Q: The target is a response regulator transcription factor from an unclassified Streptomyces.

Target sequence: MPTDMLSEERTASRTTLALAVHATDSITARGVEQYFRAFEDIEVQEPGREMDAEVLLVIAGEVTDEVIDRMGWVAQRSRVGGMRIVLVASDIDDWKLVRAFDHGLVCFMMRSTATLAEVRDTVLASRAGRTELPGSIIRSLIDRMQSAQQGVFAPCGPDSAPDAFSPREIDVLRLLADGWDTVEVACRLNYSERTIKSVITHMMSRLGLRNRSHAIAHAIRSGVL

Starting binder: MKFKISDDIEAEVDENGEKVTVYYSPDISHEQYKKALAVALFAMMKAEGISFELDEDLDLIIH

A model of the two together, with the target as the first chain:
């Protein structure tokens, strides 16, 4: 009867750590994978098996949108409840940091100072239930939270400030907050609906906003509506 | 300083706020982890005098 196999979900993950490695260059990926394969308590997942990983180790120089999207892609397909992401990189901007946390990031390490032995210890600790975040990362999270909640921009500049709303963006948000759909907004403001959708999409991407309700709430909290 | 958030989750913030350590049972969900981190951030912000609140789901709201 195969029911025993279906009900025993914790057998393999309790003996070794299933590790997936993603690096932005292939030489780094191969070297890191070779390093980790020397240890009996870590099983490096082959390409295409990332969904079985308990920990996803991401190694990058610059954390680009592509790196963040890869984290999300793996997290969405993960068969492991609570897959942990450990990121080793040169830096990360605040908006990407929030997105990475939403995908499962539990630890960030500076590529310039991290050794493979320290990365290994961190990977093992993250599965075992212990992670650390450096103060610089915590300060970046706090600064983003303060900016999102109190986002005062005086004067409210045009497109020169990445965290500012443009006058066009404010006009669109006011009408959306009044219950107008994108066709109606386009008609009222004399734009195409495609233009209105593009304004909304670029505004949400630039400001790290998840949806229209979040954008409206952010604008209200920042005092521009 | 240390914060026991539940039987499964504890956070520790060092005296200078330069490091946050999260201790958790290996089987907690990532959503529980994010809530624990929000509590640690809450404690750091309170120590710095920053005004904020947590809702009933422990999501951070800054005024």
């Amino acid at each position: 009867m195969p029911t025993d196999m279906l009900s025993e979900e914790r057998t393999a993950s309790r003996t070794t750590l299933a590790l997936a490695v993603h690096a932005t260059d292939s030489i780094t990926a191969r070297g890191v994978e070779q390093y980790f394969r020397a240890f009996e308590d870590i099983e490096v997942q082959e390409p295409g098996r990332e969904m079985d990983a308990e920990v996803l180790l991401v190694i990058a120089g610059e954390v680009t949108d592509e790196v963040i999207d890869r984290m999300g892609w793996v997290a969405q397909r993960s068969r492991v409840g609570g897959m942990r992401i450990v990121l080793v990189a040169s830096d990360i901007d605040d908006w990407k940091l929030v997105r990475a946390f939403d995908h499962g990031l539990v630890c960030f390490m500076m590529r310039s100072t991290a050794t493979l032995a320290e990365v290994r210890d961190t990977v093992l600790a993250s599965r075992a239930g212990r992670t650390e975040l450096p103060g610089s990362i915590i300060r970046s999270l706090i600064d983003r939270m303060q900016s999102a909640q109190q986002g005062v921009f005086a004067p409210c500049g045009p497109d020169s400030a990445p965290d500012a709303f443009s006058p066009r963006e404010i006009d669109v948000l006011r009408l959306l907050a009044d219950g107008w759909d994108t066709v109606e907004v386009a008609c009222r403001l004399n734009y195409s609906e495609r233009t209105i959708k593009s304004v909304i999409t670029h505004m949400m991407s630039r400001l790290g906003l998840r949806n229209r309700s979040h954008a409206i709430a952010h604008a209200i909290r920042s005092g521009v509506l | 300083m240390k914060f026991k958030i539940s039987d499964d989750i504890e956070a520790e913030v060092d005296e200078n706020g330069e490091k946050v350590t999260v201790y958790y049972s290996p089987d907690i969900s990532h959503e529980q982890y994010k809530k624990a981190l929000a509590v640690a951030l809450f404690a750091m912000m309170k120590a710095e005098g920053i005004s904020f609140e947590l809702d009933e789901d422990l999501d951070l709201i800054i005024h």

A: All structures and binding effects here are computed, not measured.

Q: Is K19R a neutral change as far as predicted binding goes?

A: No, it is predicted to be detrimental. Lys19, on the binder's third strand, lies against the target's Glu132. Arginine keeps the positive charge, yet the variant has no reliable bound arrangement, so charge alone seems not to be enough. The starting design remains the template.

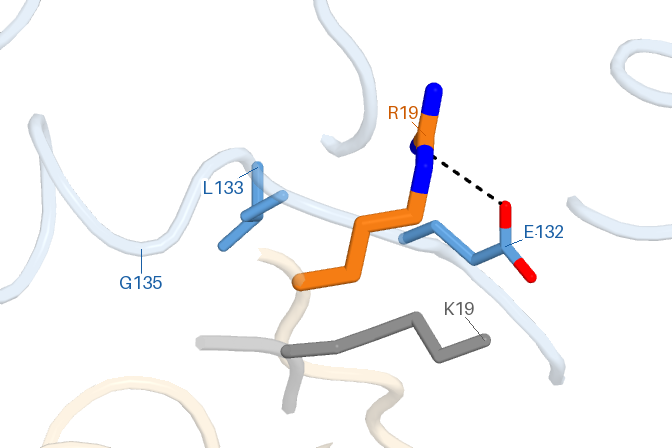
K19R near the target's Glu132, Leu133 and Gly135, with the old side chain gray, the new one orange and target residues blue. Dashes in these pictures mark polar contacts in a single prediction; the description keeps to bonds found in a majority of the models.

Q: True or false: Y23D strengthens binding to the target.

A: True, predicted binding improves. On the same binder strand, Tyr23 rests against the target's Arg130, and aspartate turns that contact into a salt bridge. The charge pairing probably outweighs the losses: the binder's Pro26, Ile28 and Ile50 give up contacts with the target's Ala128, Arg84 and Gln146, respectively. This variant becomes the template.

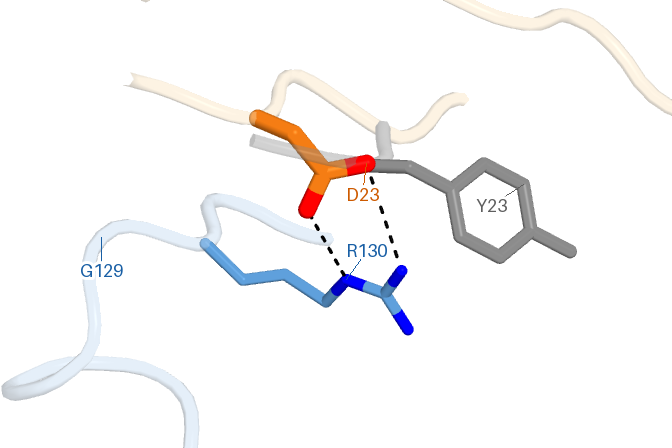
Y23D with the target's Gly129 and Arg130.

Q: What's the effect of T21V plus E48K?

A: Negative, and the predicted drop is large. In the template, the binder's strand residue Thr21 touches the target's Arg130, while Glu48, on the binder's first helix, forms a salt bridge with the target's Arg139. Valine removes a hydroxyl, and lysine would face a like charge. Repulsion is plausible, but the variant's placement is uncertain and neither edit is tested alone.

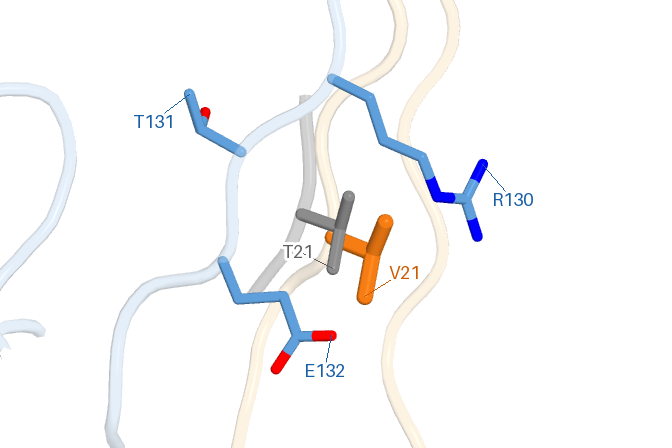
T21V with the target's Arg130, Thr131 and Glu132.

Q: Would swapping the template for the L37V variant improve our binder?

A: No, it is a predicted setback. Leu37, on the binder's first helix, nestles against the target's Phe101 and Leu141. Valine is shorter and less suited to a helix, so it may fail to reach this hydrophobic patch. No dependable pose emerges to confirm that.

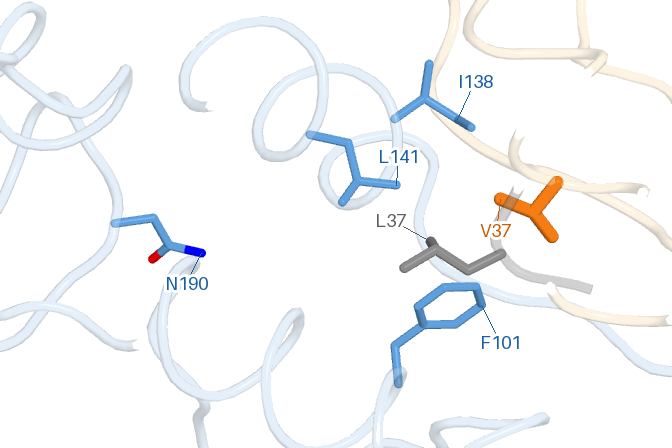
L37V with the target's Phe101, Ile138 and Leu141.

Q: Does the V22H variant bind more tightly or more loosely than the template?

A: Much more loosely, by prediction, and with no trustworthy docking. The binder's Val22 pairs backbone to backbone with the target's Thr131, joining the two strands. Histidine has the same backbone groups, but its larger, polar ring may disturb the pairing that valine, a natural strand former, supports.

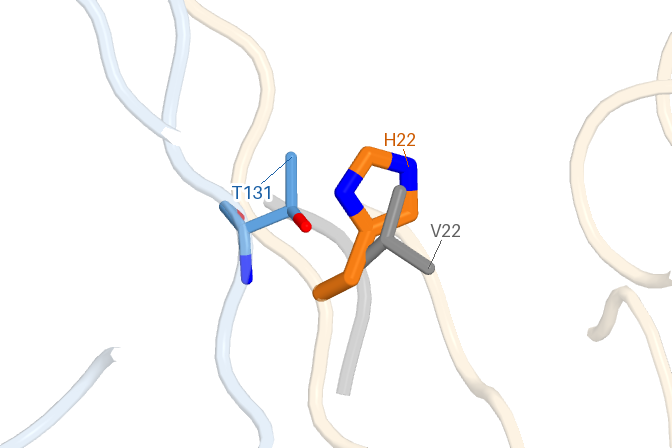
V22H, laid onto the earlier design's pose, beside the target's Thr131.

Q: Is H30Y a neutral change?

A: No, the prediction is that it hurts. His30, on the binder's first helix, sits against Gly82 in a target loop. Tyrosine's longer side chain may be hard to fit so close to the target's backbone, though the variant's position is too uncertain to show a clash.

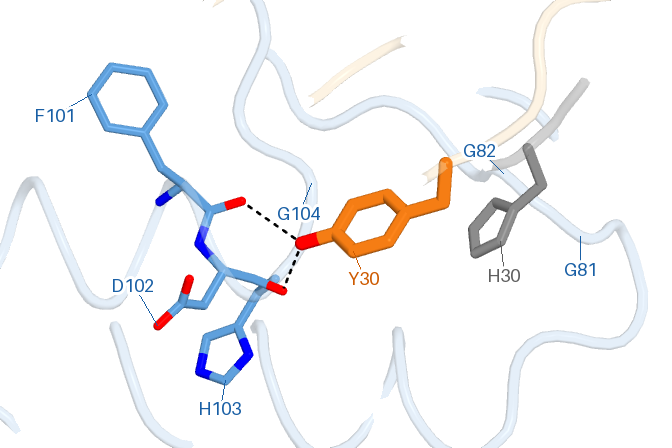
H30Y with the target's Gly82, Phe101, Asp102 and Gly104.

Q: True or false: E18F together with V22W strengthens binding.

A: False; predicted binding gets far weaker, and no convincing complex forms. The binder's loop residue Glu18 and strand residue Val22 make backbone hydrogen bonds with the target's Gly135 and Thr131, respectively. Bulky aromatics could crowd this pairing. That would fit the histidine result at 22, but the two edits cannot be separated.

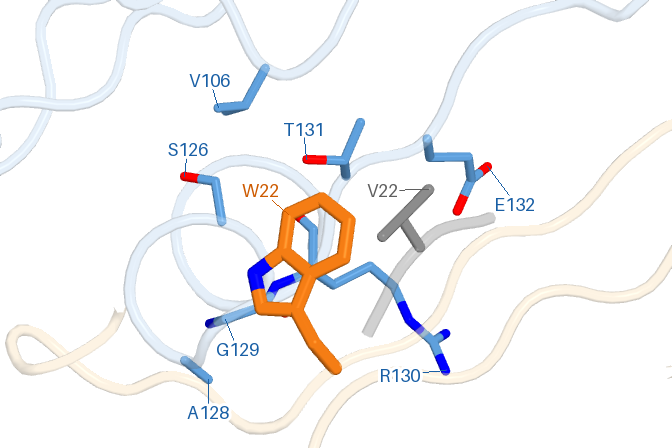
V22W, laid onto the earlier design's pose, near the target's Val106, Arg130 and Thr131.

Q: What's the effect of K19I?

A: Negative, strongly so in the prediction. In the template, the binder's Lys19 both lies along the target's Glu132 and forms a salt bridge with it. Isoleucine cannot pair with that charge, and the variant lacks a credible pose. Since arginine also falls short, by less, both lysine's charge and its slim, flexible shape probably matter.

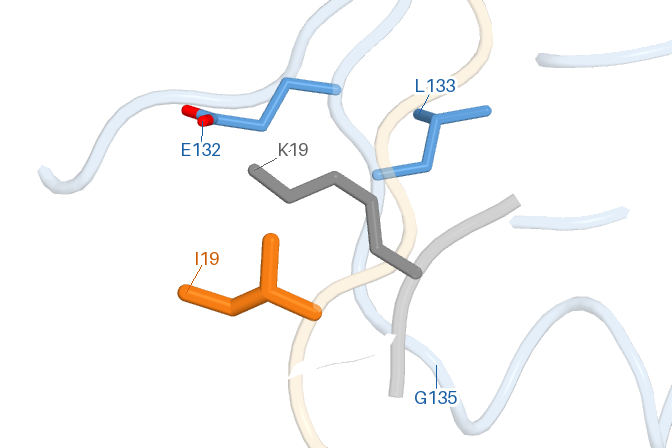
K19I with the target's Glu132, Leu133 and Gly135.

Q: Would swapping the template for the D23E variant be an improvement?

A: No, it is computed to be a step back. The binder's Glu23 still touches the target's Arg130, but the salt bridge is gone and the binder shifts. Its Pro26 and Ile28 regain their earlier contacts and its His30 hydrogen-bonds to the backbone of the target's Gly104, while its Met44 leaves the target's Ile142. One extra carbon apparently misplaces the charge.

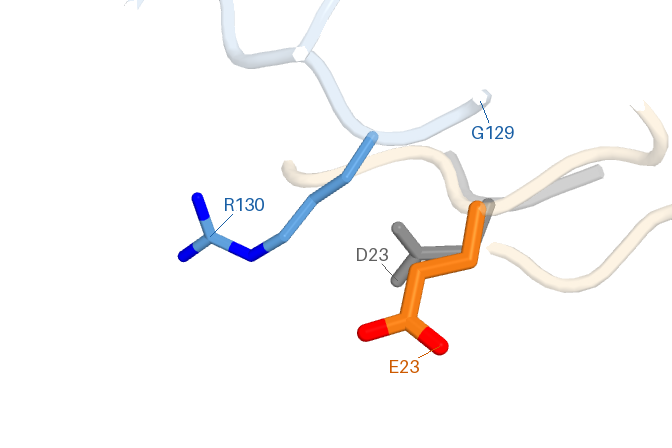
D23E with the target's Gly129 and Arg130.

Q: Does the E18A variant bind more tightly or more loosely than the template?

A: It is expected to bind more loosely, with its placement in doubt. The binder's Glu18 holds the target's Gly135 through a backbone hydrogen bond, which alanine could also make. The contacts don't explain this loss.

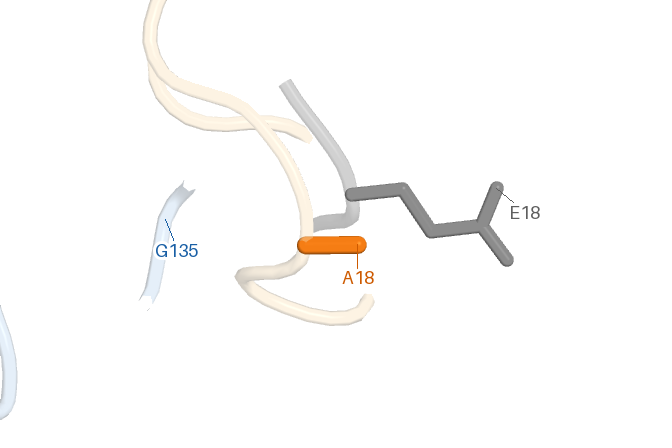
E18A beside the target's Gly135.

Q: Is Y33R neutral for binding?

A: No, it is predicted to be beneficial. Tyr33, on the binder's first helix, leans on the target's Val106. Arginine gives that up and lands near the target's Arg84, a like charge that would normally repel it. However, the pose shifts, bringing the binder's Lys34 against the target's Asp102 and its Leu37 against the target's Val98. The gain may come from this reseating of the helix. The variant becomes the template.

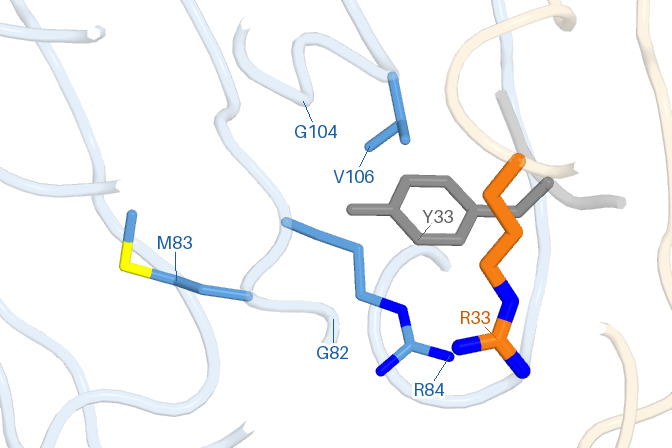
Y33R with the target's Gly82, Arg84 and Val106.

Q: True or false: M45F strengthens binding.

A: False; modelled binding gets weaker. Met45, on the binder's first helix, meets the target's Ile142 and Met145, and phenylalanine touches the same pair. The contacts alone give no reason, though flexible methionine may mould to this surface better than a rigid ring does.

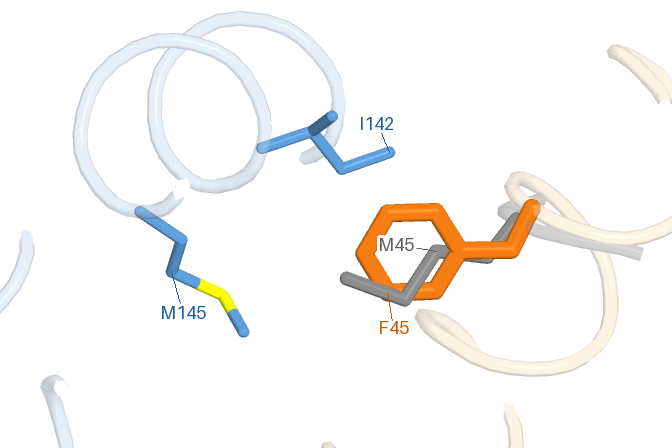
M45F with the target's Ile142 and Met145.

Q: What's the effect of A36L plus A38N?

A: Positive, and the predicted gain is large. Both sit on the binder's first helix. Ala36 touches the target's Phe101 and Thr131, whereas leucine touches only Thr131. Position 38 has no consistent target contact before or after. The binder's Arg33 also takes over from its His30 against the target's Gly82. Leucine may fill space better, but the contacts don't account for so large a gain, and neither edit can be credited alone. Both enter the template.

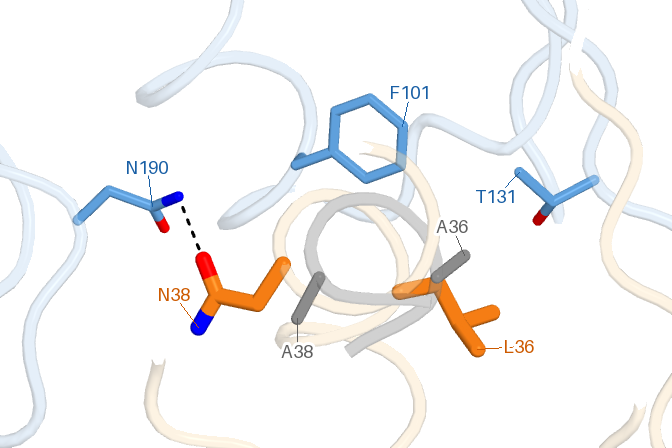
A36L and A38N with the target's Phe101 and Thr131.

Q: Would swapping the template for the V22I variant help?

A: No, it is a lateral change in the prediction, so valine stays. The binder's Ile22 keeps both the backbone pairing and the packing with the target's Thr131. The binder's Tyr24 gains a hydrogen bond to Thr131 and its Ala40 meets the target's Ile138. In exchange, its Leu36 loses Thr131, and its Met45 and Ile62 lose the target's Met145. Isoleucine is branched and nonpolar like valine, which probably explains why it is tolerated.

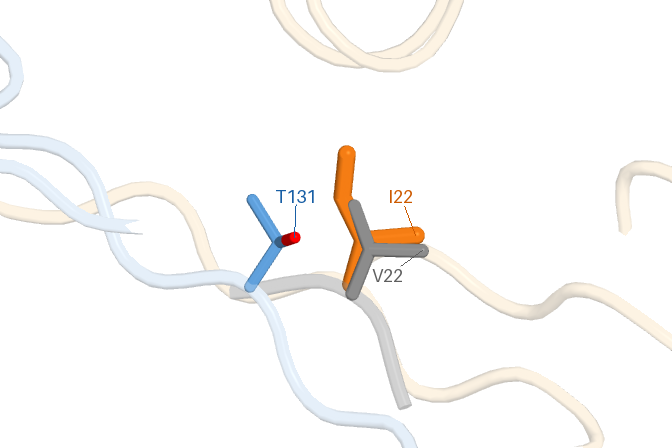
V22I beside the target's Thr131.

Q: Does the variant with D23A and I50T bind more tightly or more loosely than the template?

A: Far more loosely, according to the prediction. The binder's Ala23 loses the salt bridge to the target's Arg130 and only grazes the target's Gly129. The binder's loop residue Ile50 just brushes the target's Ile142 and Gln146, and threonine brushes only Gln146. The binder's Arg33 also leaves the target's Gly82. Given the other results at 23, the lost bridge is the likelier cause, although I50T may contribute.

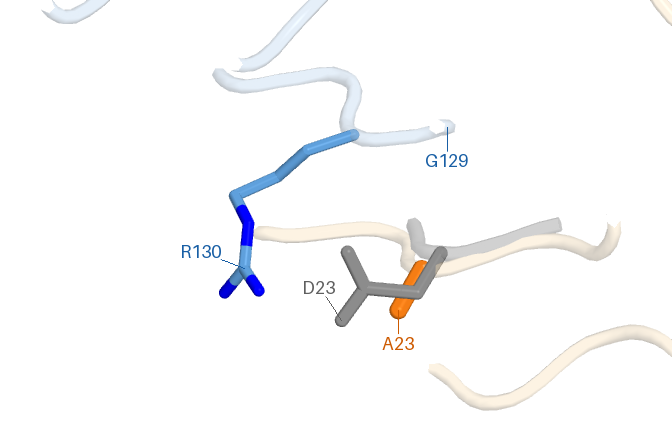
D23A with the target's Gly129 and Arg130.

Q: Which design is best overall?

A: The one carrying Y23D, Y33R, A36L and A38N. It is predicted to bind far better than the start, with a confidently modelled interface.

Final binder: MKFKISDDIEAEVDENGEKVTVDYSPDISHEQRKKLLNVALFAMMKAEGISFELDEDLDLIIH

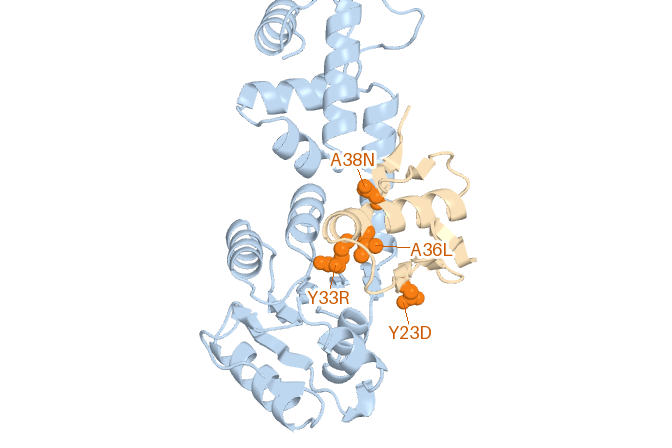
The final complex, with the target pale blue, the binder pale orange and side chains that differ from the start as orange spheres.

Q: What does this target want from a binder?

A: The predictions favor a paired strand beside a largely hydrophobic helix face. Binder residues 18, 20, 22 and 24 make backbone hydrogen bonds with the target's Gly135, Leu133, Thr131 and Gly129, respectively. Along that stretch, the binder does best with glutamate at 18, lysine at 19 for the target's Glu132, valine or isoleucine at 22, and aspartate at 23 for the target's Arg130.

On the helix, the binder's Leu37, Leu41, Met44 and Met45 cover a patch that includes the target's Val98, Phe101, Ile138, Leu141, Ile142 and Met145, and its Glu48 pairs with the target's Arg139. Arginine is favored at binder position 33, as are Leu36 and Asn38 together.

The predictions argue against rings at binder position 22, tyrosine at 30, a shorter side chain at 37, phenylalanine at 45 and disrupted salt bridges. Even substitutions that keep the charge, at 19 and 23, weaken predicted binding.